The target is a mycobacterial membrane protein of the MmpS family, possibly just one domain of it. The site is a stretch of beta strands and neighboring loops, where the small residues T30, G31 and A84 and the hydrophobic P55 and I88 lie alongside the charged R86, E96 and R98.

Target sequence: MAAVGLVVISSGGDDDRYDSHRTVVTYSVTGAAESVELVYQSADGEVHVQTVPLPWGETVTLEGEDAYFEVSAQTTDGSDQELACRVITYGTTLVEDRTVGGSVSCDGRVNGQ

The binder is a nanobody, and both chains are numbered sequentially, with no antibody numbering scheme.

Starting nanobody: QVQLAETGGGLVQPGGARTLSCAASESIRRFHDMGWYRQAPGKPRELVAEISSSGRTMYGDSLKGRFTISRDNAANTVNLQMNNLAPEDTALYYCNAMSEIDDQAPWYWGQGTQVTVSS

Modelled complex:
């Protein structure tokens, strides 16, 4: 354990390793609608906008110790159909939501809320 | 590889009932969502029912409370109880599940079981 020593003299530099952290997350969108327009973020904050059939899922690798994730979806015809989203990492659901108003959003940070 | 196998399909008379079961090669506790979809010839696949790992359910709009999805952790199955069946329920019924067991394709599908409601 340990460390140290040496002193690391500034051994608190442990934080440098966290800047290269990579976290695999899975986005999921399901619902009664045949298809939705969705927006999701992947590595380096890249934003994807696409129309997809449901159910939909995508696995992305996020970078950084406390990476931001986001997926949102809405029906293409303005209907109030029920939708659900989830963001999952390593078997753990980070966030999940369900609405009956034709749109749904799941966002957060891997180590945060 | 995750494998899903549907059973319980077949011919049924209008007004009848049928239970479909989906058995999984992995513990169903490892899935975040499991559900049933159906596809009639010439139509898009549509949601029948979904059950999340927390037990929350969602149903397709056209089912009018006739169908019920449930988990049976002891039997390692997800079941779909279908009541008051009508010819428009004729379709190939697919089980699906979402898991991180494989990090490429988050959704797994069974091969489907045919339900035919004769008029």
């Amino acid at each position: 354990m340990a460390a140290v020593g040496l002193v690391v003299i500034s051994s608190g530099g442990d934080d440098d390793r966290y800047d290269s952290h990579r976290t695999v997350v899975t986005y999921s969108v399901t619902g009664a609608a045949e298809s939705v327009e969705l927006v999701y973020q992947s590595a380096d904050g890249e934003v994807h906008v696409q129309t997809v059939p449901l159910p939909w899922g995508e696995t992305v690798t996020l970078e950084g110790e406390d990476a931001y994730f986001e997926v949102s979806a809405q029906t293409t015809d303005g209907s109030d159909q029920e939708l659900a989203c989830r963001v999952i990492t390593y078997g753990t659901t980070l966030v999940e939501d369900r609405t009956v108003g034709g749109s749904v959003s799941c966002d957060g940070r891997v180590n945060g809320q | 590889q995750v494998q899903l196998a549907e059973t319980g399909g077949g011919l049924v008379q209008p007004g009848g009932a049928r239970t479909l079961s989906c058995a999984a090669s992995e513990s169903i506790r490892r899935f975040h969502d499991m559900g049933w979809y159906r596809q009639a010839p010439g139509k898009p696949r549509e949601l029948v029912a979904e059950i999340s790992s927390s037990g929350r359910t969602m149903y397709g709009d056209s089912l009018k409370g006739r169908f019920t999805i449930s988990r049976d952790n002891a039997a390692n199955t997800v079941n779909l109880q279908m009541n008051n069946l009508a010819p428009e329920d004729t379709a190939l019924y697919y089980c699906n599940a979402m898991s991180e067991i494989d990090d490429q394709a988050p959704w797994y599908w069974g091969q489907g079981t045919q339900v035919t409601v004769s008029s």

All structures here are computed, as is every verdict on whether a swap strengthens binding, weakens it or leaves it alone. Each variant is made from the best design so far and compared with it.

The first variant is E50W, in CDR2. The nanobody's E50 rests against the target's T30, hydrogen-bonds to it and forms a salt bridge with the target's R86. The swap is expected to reduce affinity sharply, and the variant has no reliable binding pose. A tryptophan is probably too bulky for this spot, and it gives up the negative charge too.

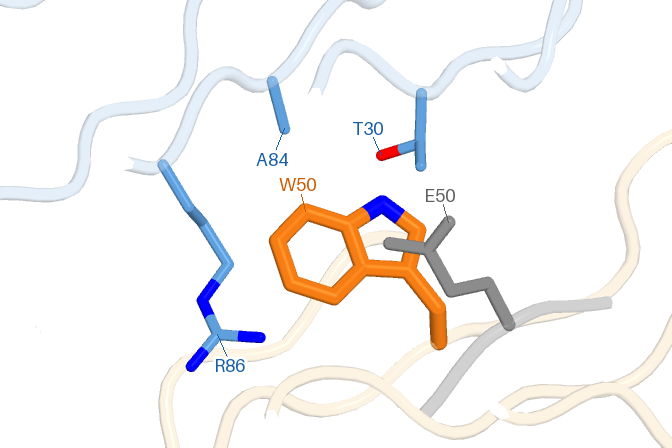
E50W near the target's T30, A84 and R86, with the old side chain in gray, the new one in orange and target residues in blue. Each close-up shows one of several predicted models, with close polar atoms joined by dashes; the text goes by what most predictions agree on, which may be fewer bonds.

S52Y, also in CDR2, replaces a serine that only grazes the target's R86 and E96. It is predicted to destabilize the complex. The tyrosine lies against R86 and hydrogen-bonds to the target's T30, and the backbone of the nanobody's H32 gains a hydrogen bond to R86. However, the salt bridge from E50 disappears, so the ring may displace something more useful than it adds.

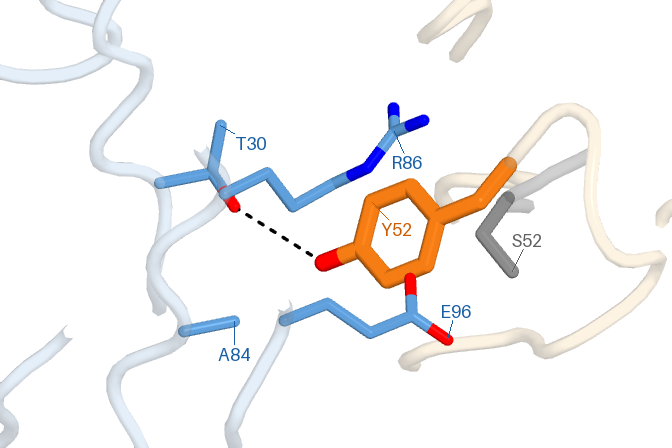
S52Y with the target's T30, A84, R86 and E96.

In CDR3, E100 sits against the target's I88, T89 and Y90 and hydrogen-bonds to the backbone from T89 through G91. With E100Y, predicted affinity falls. The tyrosine touches only G91, which the nanobody's H32 no longer reaches. New contacts elsewhere apparently do not make up for losing a carboxylate suited to the backbone of this loop.

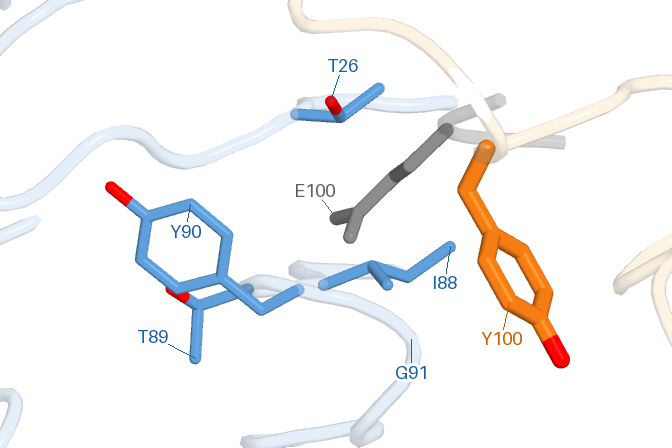
E100Y beside the target's T26, I88, T89, Y90 and G91.

H32D changes the CDR1 histidine that leans on the target's I88 and G91. A large loss of affinity is expected, and no dependable pose emerges. A short, charged aspartate is probably a poor cover for the hydrophobic I88.

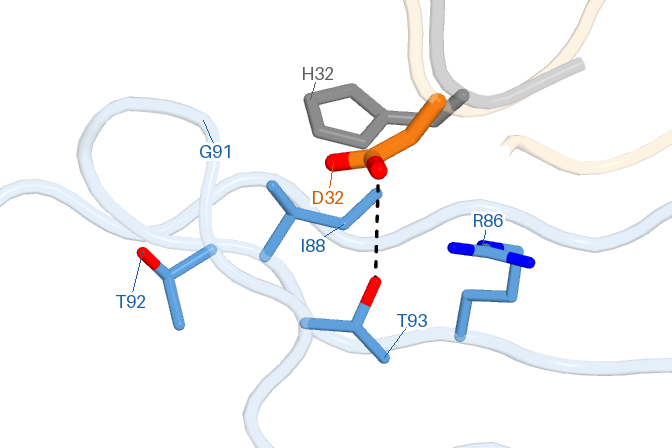
H32D with the target's R86, I88, G91, T92 and T93.

H32M puts a flexible, nonpolar side chain in place of that same histidine. This is predicted to reduce affinity, though less severely. Methionine keeps the contact with the target's I88 but misses G91. Together, the two swaps suggest that the flat ring spans this surface better than either replacement.

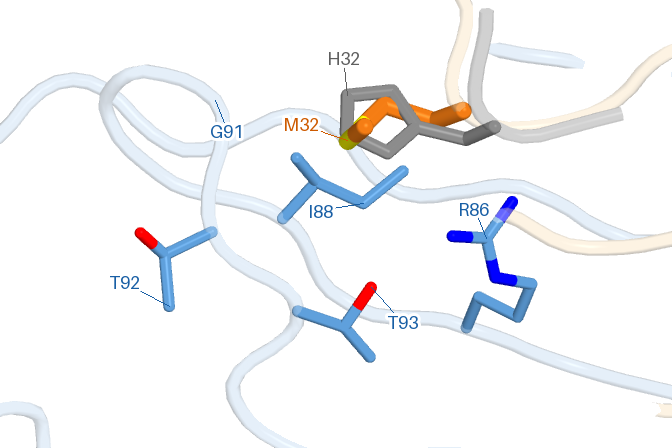
H32M with the target's R86, I88, G91, T92 and T93.

The nanobody's M58, in CDR2, stretches across the target's T30, G31, E82 and A84. M58V is predicted to destabilize the complex greatly, leaving its pose uncertain. Valine is also hydrophobic, but it is short and branches close to the backbone, so it probably cannot follow this surface as methionine does.

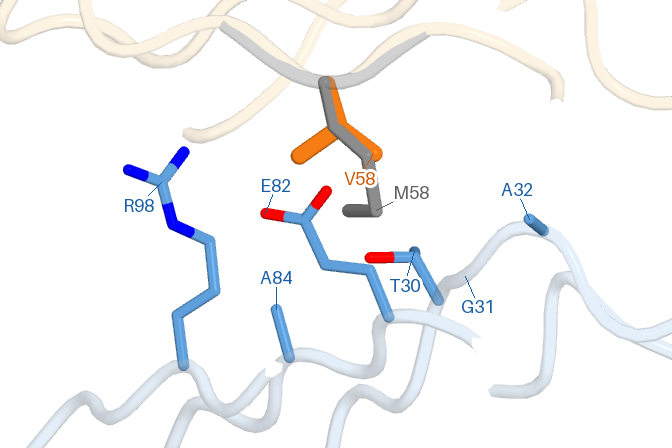
M58V overlaid on the earlier design's pose, with the target's T30, G31, A32, E82, A84 and R98.

Next door, Y59D replaces a tyrosine that makes no lasting contact with the target. Predicted affinity is essentially unchanged. The aspartate only brushes the target's E82, consistent with a position at the margin of the interface. The swap is not kept.

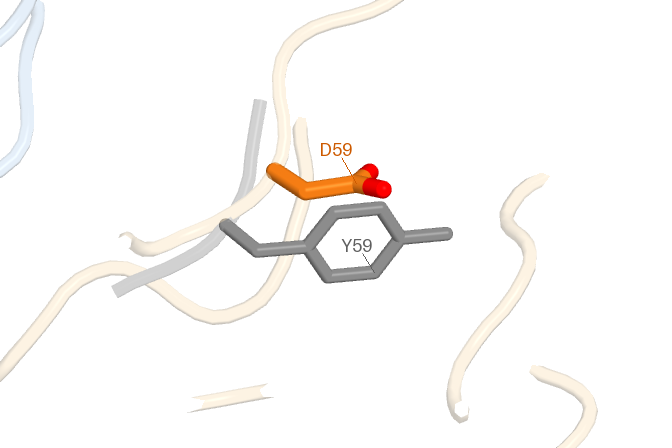
Y59D, with no target residue near enough to be drawn.

S52R returns to the serine that lightly touches the target's R86 and E96. The swap is expected to reduce affinity. The new arginine forms a salt bridge with E96, but the nanobody's R56 loses its own bridge to that residue. It also presses a positive charge against R86, which the nanobody's D33 now contacts less closely. The likely result is added repulsion with no net gain in charge pairing.

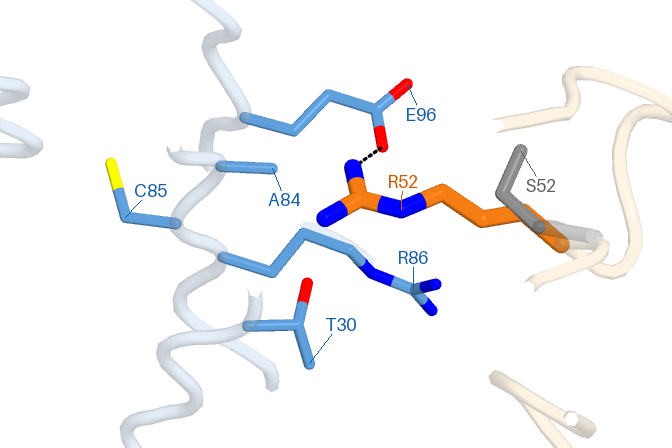
S52R among the target's T30, A84, C85, R86 and E96.

R56N changes a CDR2 arginine that pairs with the target's E96 while sitting near the target's positively charged R98. This swap is predicted to enhance affinity, and the variant becomes the best design so far. The asparagine makes only faint contact with either residue. In this setting, relief from repulsion by R98 may be worth more than the salt bridge.

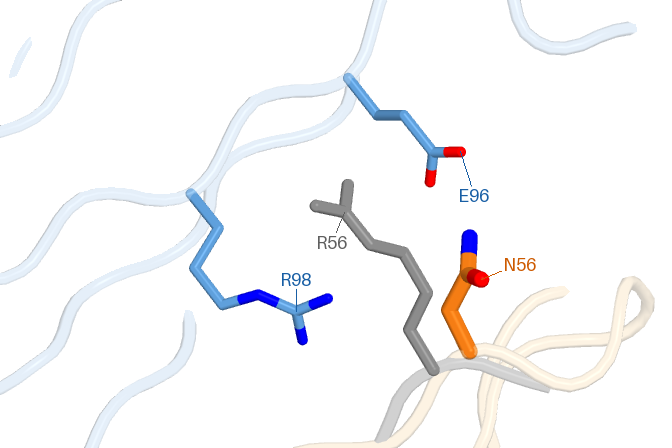
R56N facing the target's E96 and R98.

On this new background, M58W replaces a methionine lying against the target's T30, G31 and E82. The complex is predicted to be much less stable, with no trustworthy pose. Since valine also fared badly, the position seems to need a particular shape, long and pliable, which a rigid double ring cannot supply.

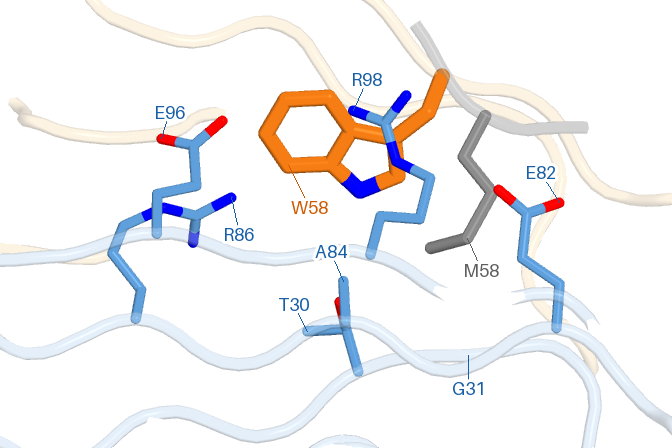
M58W with the target's T30, G31, E82, A84, R86, E96 and R98.

The next variant combines T57W in CDR2 with E100W in CDR3. The backbone of T57 hydrogen-bonds to the target's R98, and E100 here rests on the target's I88. Together the swaps are expected to reduce affinity steeply, and the nanobody cannot be placed reliably. The earlier tyrosine result makes an aromatic at position 100 suspect, but the two effects cannot be separated.

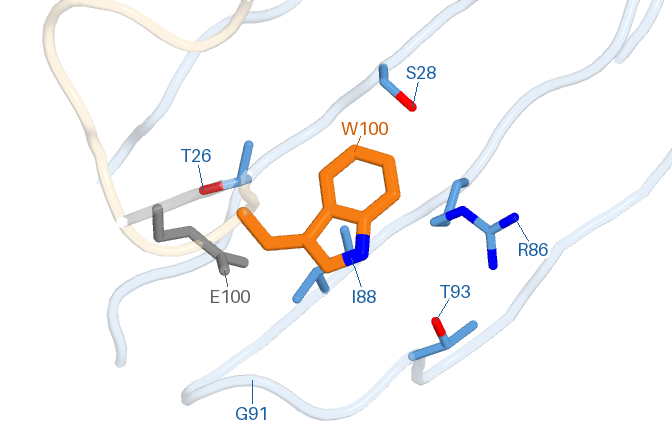
E100W overlaid on the earlier design's pose, with the target's T26, S28, R86, I88, G91 and T93.

The nanobody's W107, in CDR3, covers the target's T30 and P55 and hydrogen-bonds to the backbone of the target's W56. W107D brings a large predicted loss of stability, again without a credible pose. Aspartate has neither the broad nonpolar face nor the ring NH that probably make tryptophan a good fit.

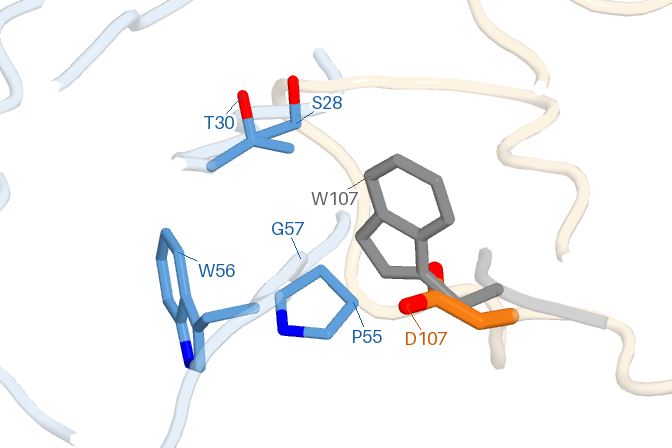
W107D overlaid on the earlier design's pose, with the target's S28, T30, P55, W56 and G57.

D33G and S52T arrive together. D33, in CDR1, forms a salt bridge with the target's R86, which S52 just brushes. The pair is predicted to destabilize the complex severely. The threonine now sits against R86, while the glycine makes no consistent contact. Losing the salt bridge is a plausible cause, although neither swap is tested alone.

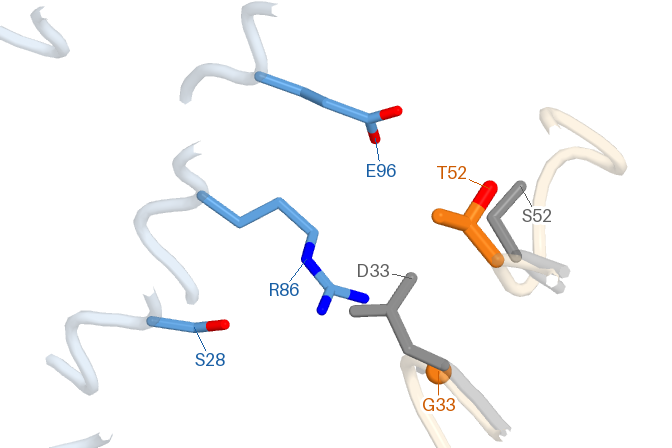
S52T and D33G with the target's S28, R86 and E96.

E50D shortens the CDR2 glutamate by one carbon. In the current design, E50 touches and hydrogen-bonds to the target's T30 but no longer pairs with R86. The swap is expected to enhance affinity and is carried forward alongside R56N. The aspartate hardly reaches T30, and the nanobody's M58 loses contact with it too, so the contacts do not explain the gain. Given the tryptophan result, this spot may simply prefer less bulk.

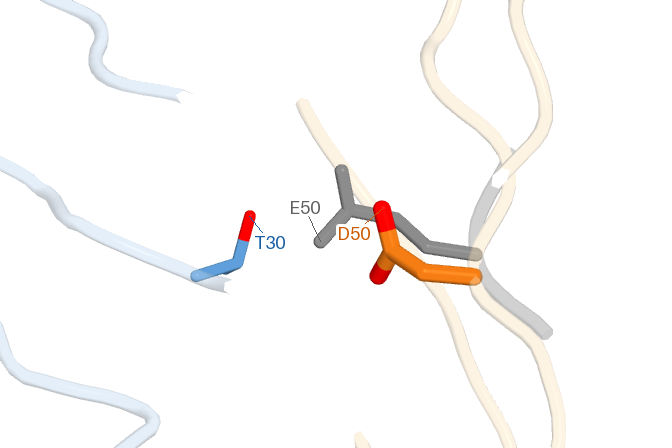
E50D next to the target's T30.

The following variant pairs S52D with N56R, which restores the original arginine. Beforehand, S52 skims the target's R86, and N56 skims the target's E96 and R98. Predicted affinity rises, making this the best design so far. D52 forms salt bridges with both R86 and R98, despite lying near the negative E96. R56 is again close to R98, now without its bridge to E96. The aspartate may ease that repulsion, but this comparison cannot divide the credit between the swaps.

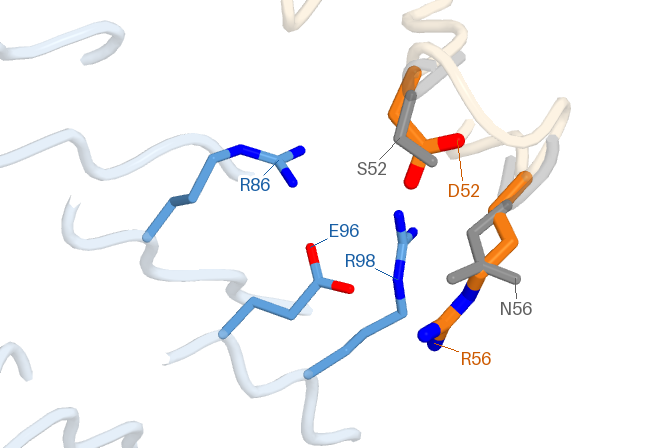
N56R and S52D with the target's R86, E96 and R98.

M58V is tried again, now with both new aspartates present and the methionine resting on the target's G31 and E82. It is expected to reduce affinity heavily. Valine keeps E82 and picks up the target's R98, but loses G31. This supports the idea that methionine's reach matters, since glycine has no side chain and its partner must come right up to the backbone.

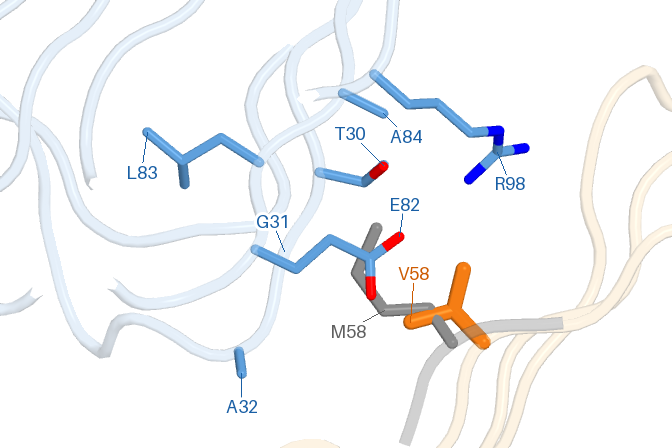
M58V with the target's T30, G31, A32, E82, L83, A84 and R98.

W107T puts a small, uncharged residue in place of the tryptophan, which here contacts the target's T30, P55 and W56 and hydrogen-bonds to the W56 backbone. The complex is predicted to be far less stable. Threonine manages only a glancing contact with the target's G57. Nearby in CDR3, M98 shifts from the target's I88 to P55, and P106 leaves the target's T26. The large ring therefore seems both to cover the target and to hold its own loop in position.

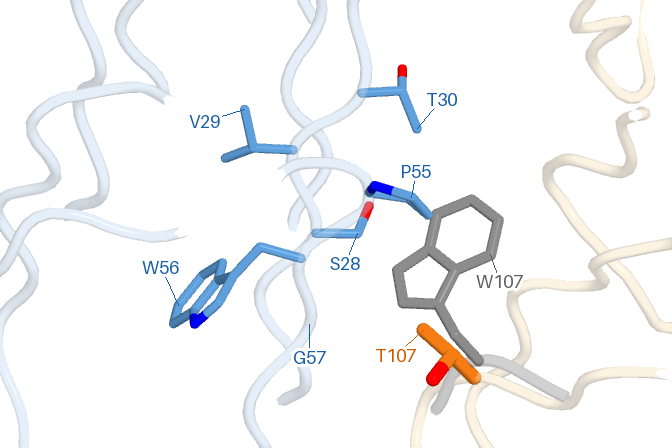
W107T with the target's S28, V29, T30, P55, W56 and G57.

N96L changes an asparagine at the base of CDR3 that scarcely meets the target's P55. A large drop in affinity is predicted. Leucine's contact with P55 is just as slight, but the nanobody's W107 loses its packing and hydrogen bond with the target's W56, and the nanobody's D61 loses its hydrogen bond to the target's Q81. Some contacts form elsewhere, yet the effect looks indirect: asparagine may help position the residues that do the binding.

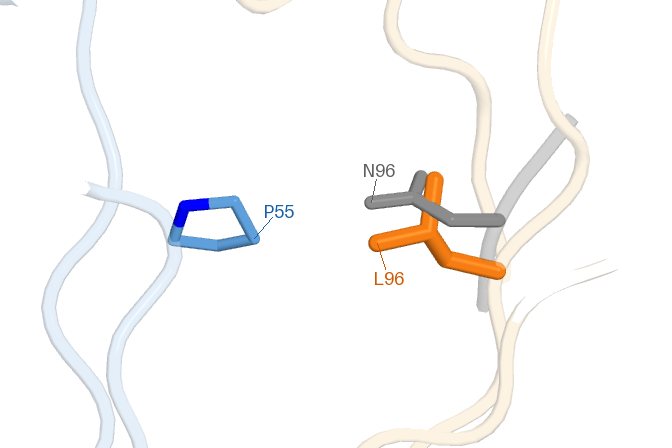
N96L near the target's P55.

D52V replaces the aspartate that bridges the target's R86 and R98 and sits near its E96. This swap is predicted to destabilize the complex strongly. Valine rests against R86 but cannot pair with either arginine, and the nanobody's H32 loses contact with R86 as well. Because only position 52 changes, this is good evidence that the aspartate matters in the model, most likely through its charge.

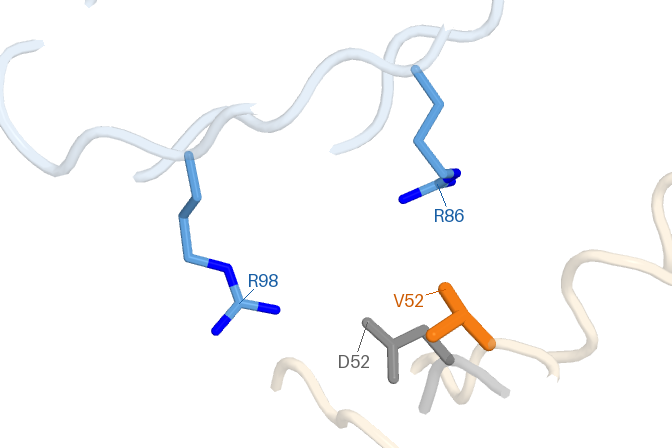
D52V with the target's R86 and R98.

The best design overall is the one produced by S52D and N56R on top of E50D. Since position 56 has returned to arginine, it differs from the start only by E50D and S52D. It is expected to have much higher affinity than the starting nanobody, and its interface is modelled with confidence.

Final nanobody: QVQLAETGGGLVQPGGARTLSCAASESIRRFHDMGWYRQAPGKPRELVADIDSSGRTMYGDSLKGRFTISRDNAANTVNLQMNNLAPEDTALYYCNAMSEIDDQAPWYWGQGTQVTVSS

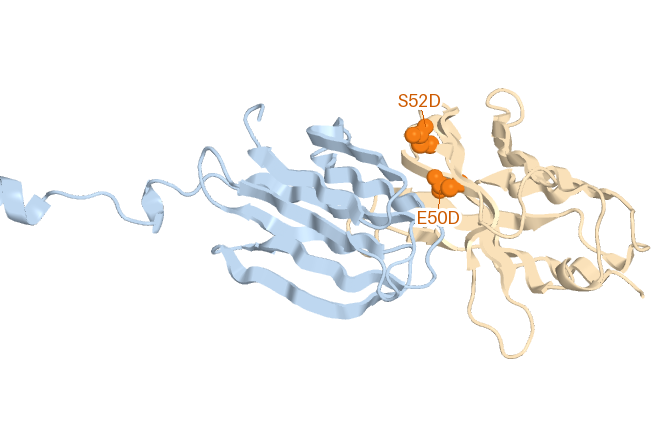
The whole final complex, with the target in pale blue, the nanobody in pale orange and the side chains that differ from the start as orange spheres.

The predictions favor a binder that meets this target's arginines with short acidic side chains. D52 pairs with the target's R86 and R98, and D33 approaches R86 as well, although its role is tested only in a double swap. Position 50 also does best as aspartate, for less obvious reasons. Position 56 depends on context: asparagine is preferred in the starting design, while arginine is compatible with D50 and D52.

Around those charges, the predictions favor specific shapes. The nanobody needs a broad tryptophan at 107 over the target's T30, P55 and W56, a long, flexible methionine at 58 against G31 and E82, and a histidine ring at 32 across I88 and G91. Glutamate at 100 suits the backbone around the target's G91, and asparagine at 96 is worth keeping despite its minimal contact. The nanobody's M98 and P106 and its framework residues Y37, P44, L47, D61 and W109 also touch the target, but are not varied here.

The changes to avoid, by these predictions, are large aromatics at 50, 52, 58 or 100, a positive or hydrophobic residue at 52, aspartate or methionine at 32, valine at 58, leucine at 96 and a small side chain at 107.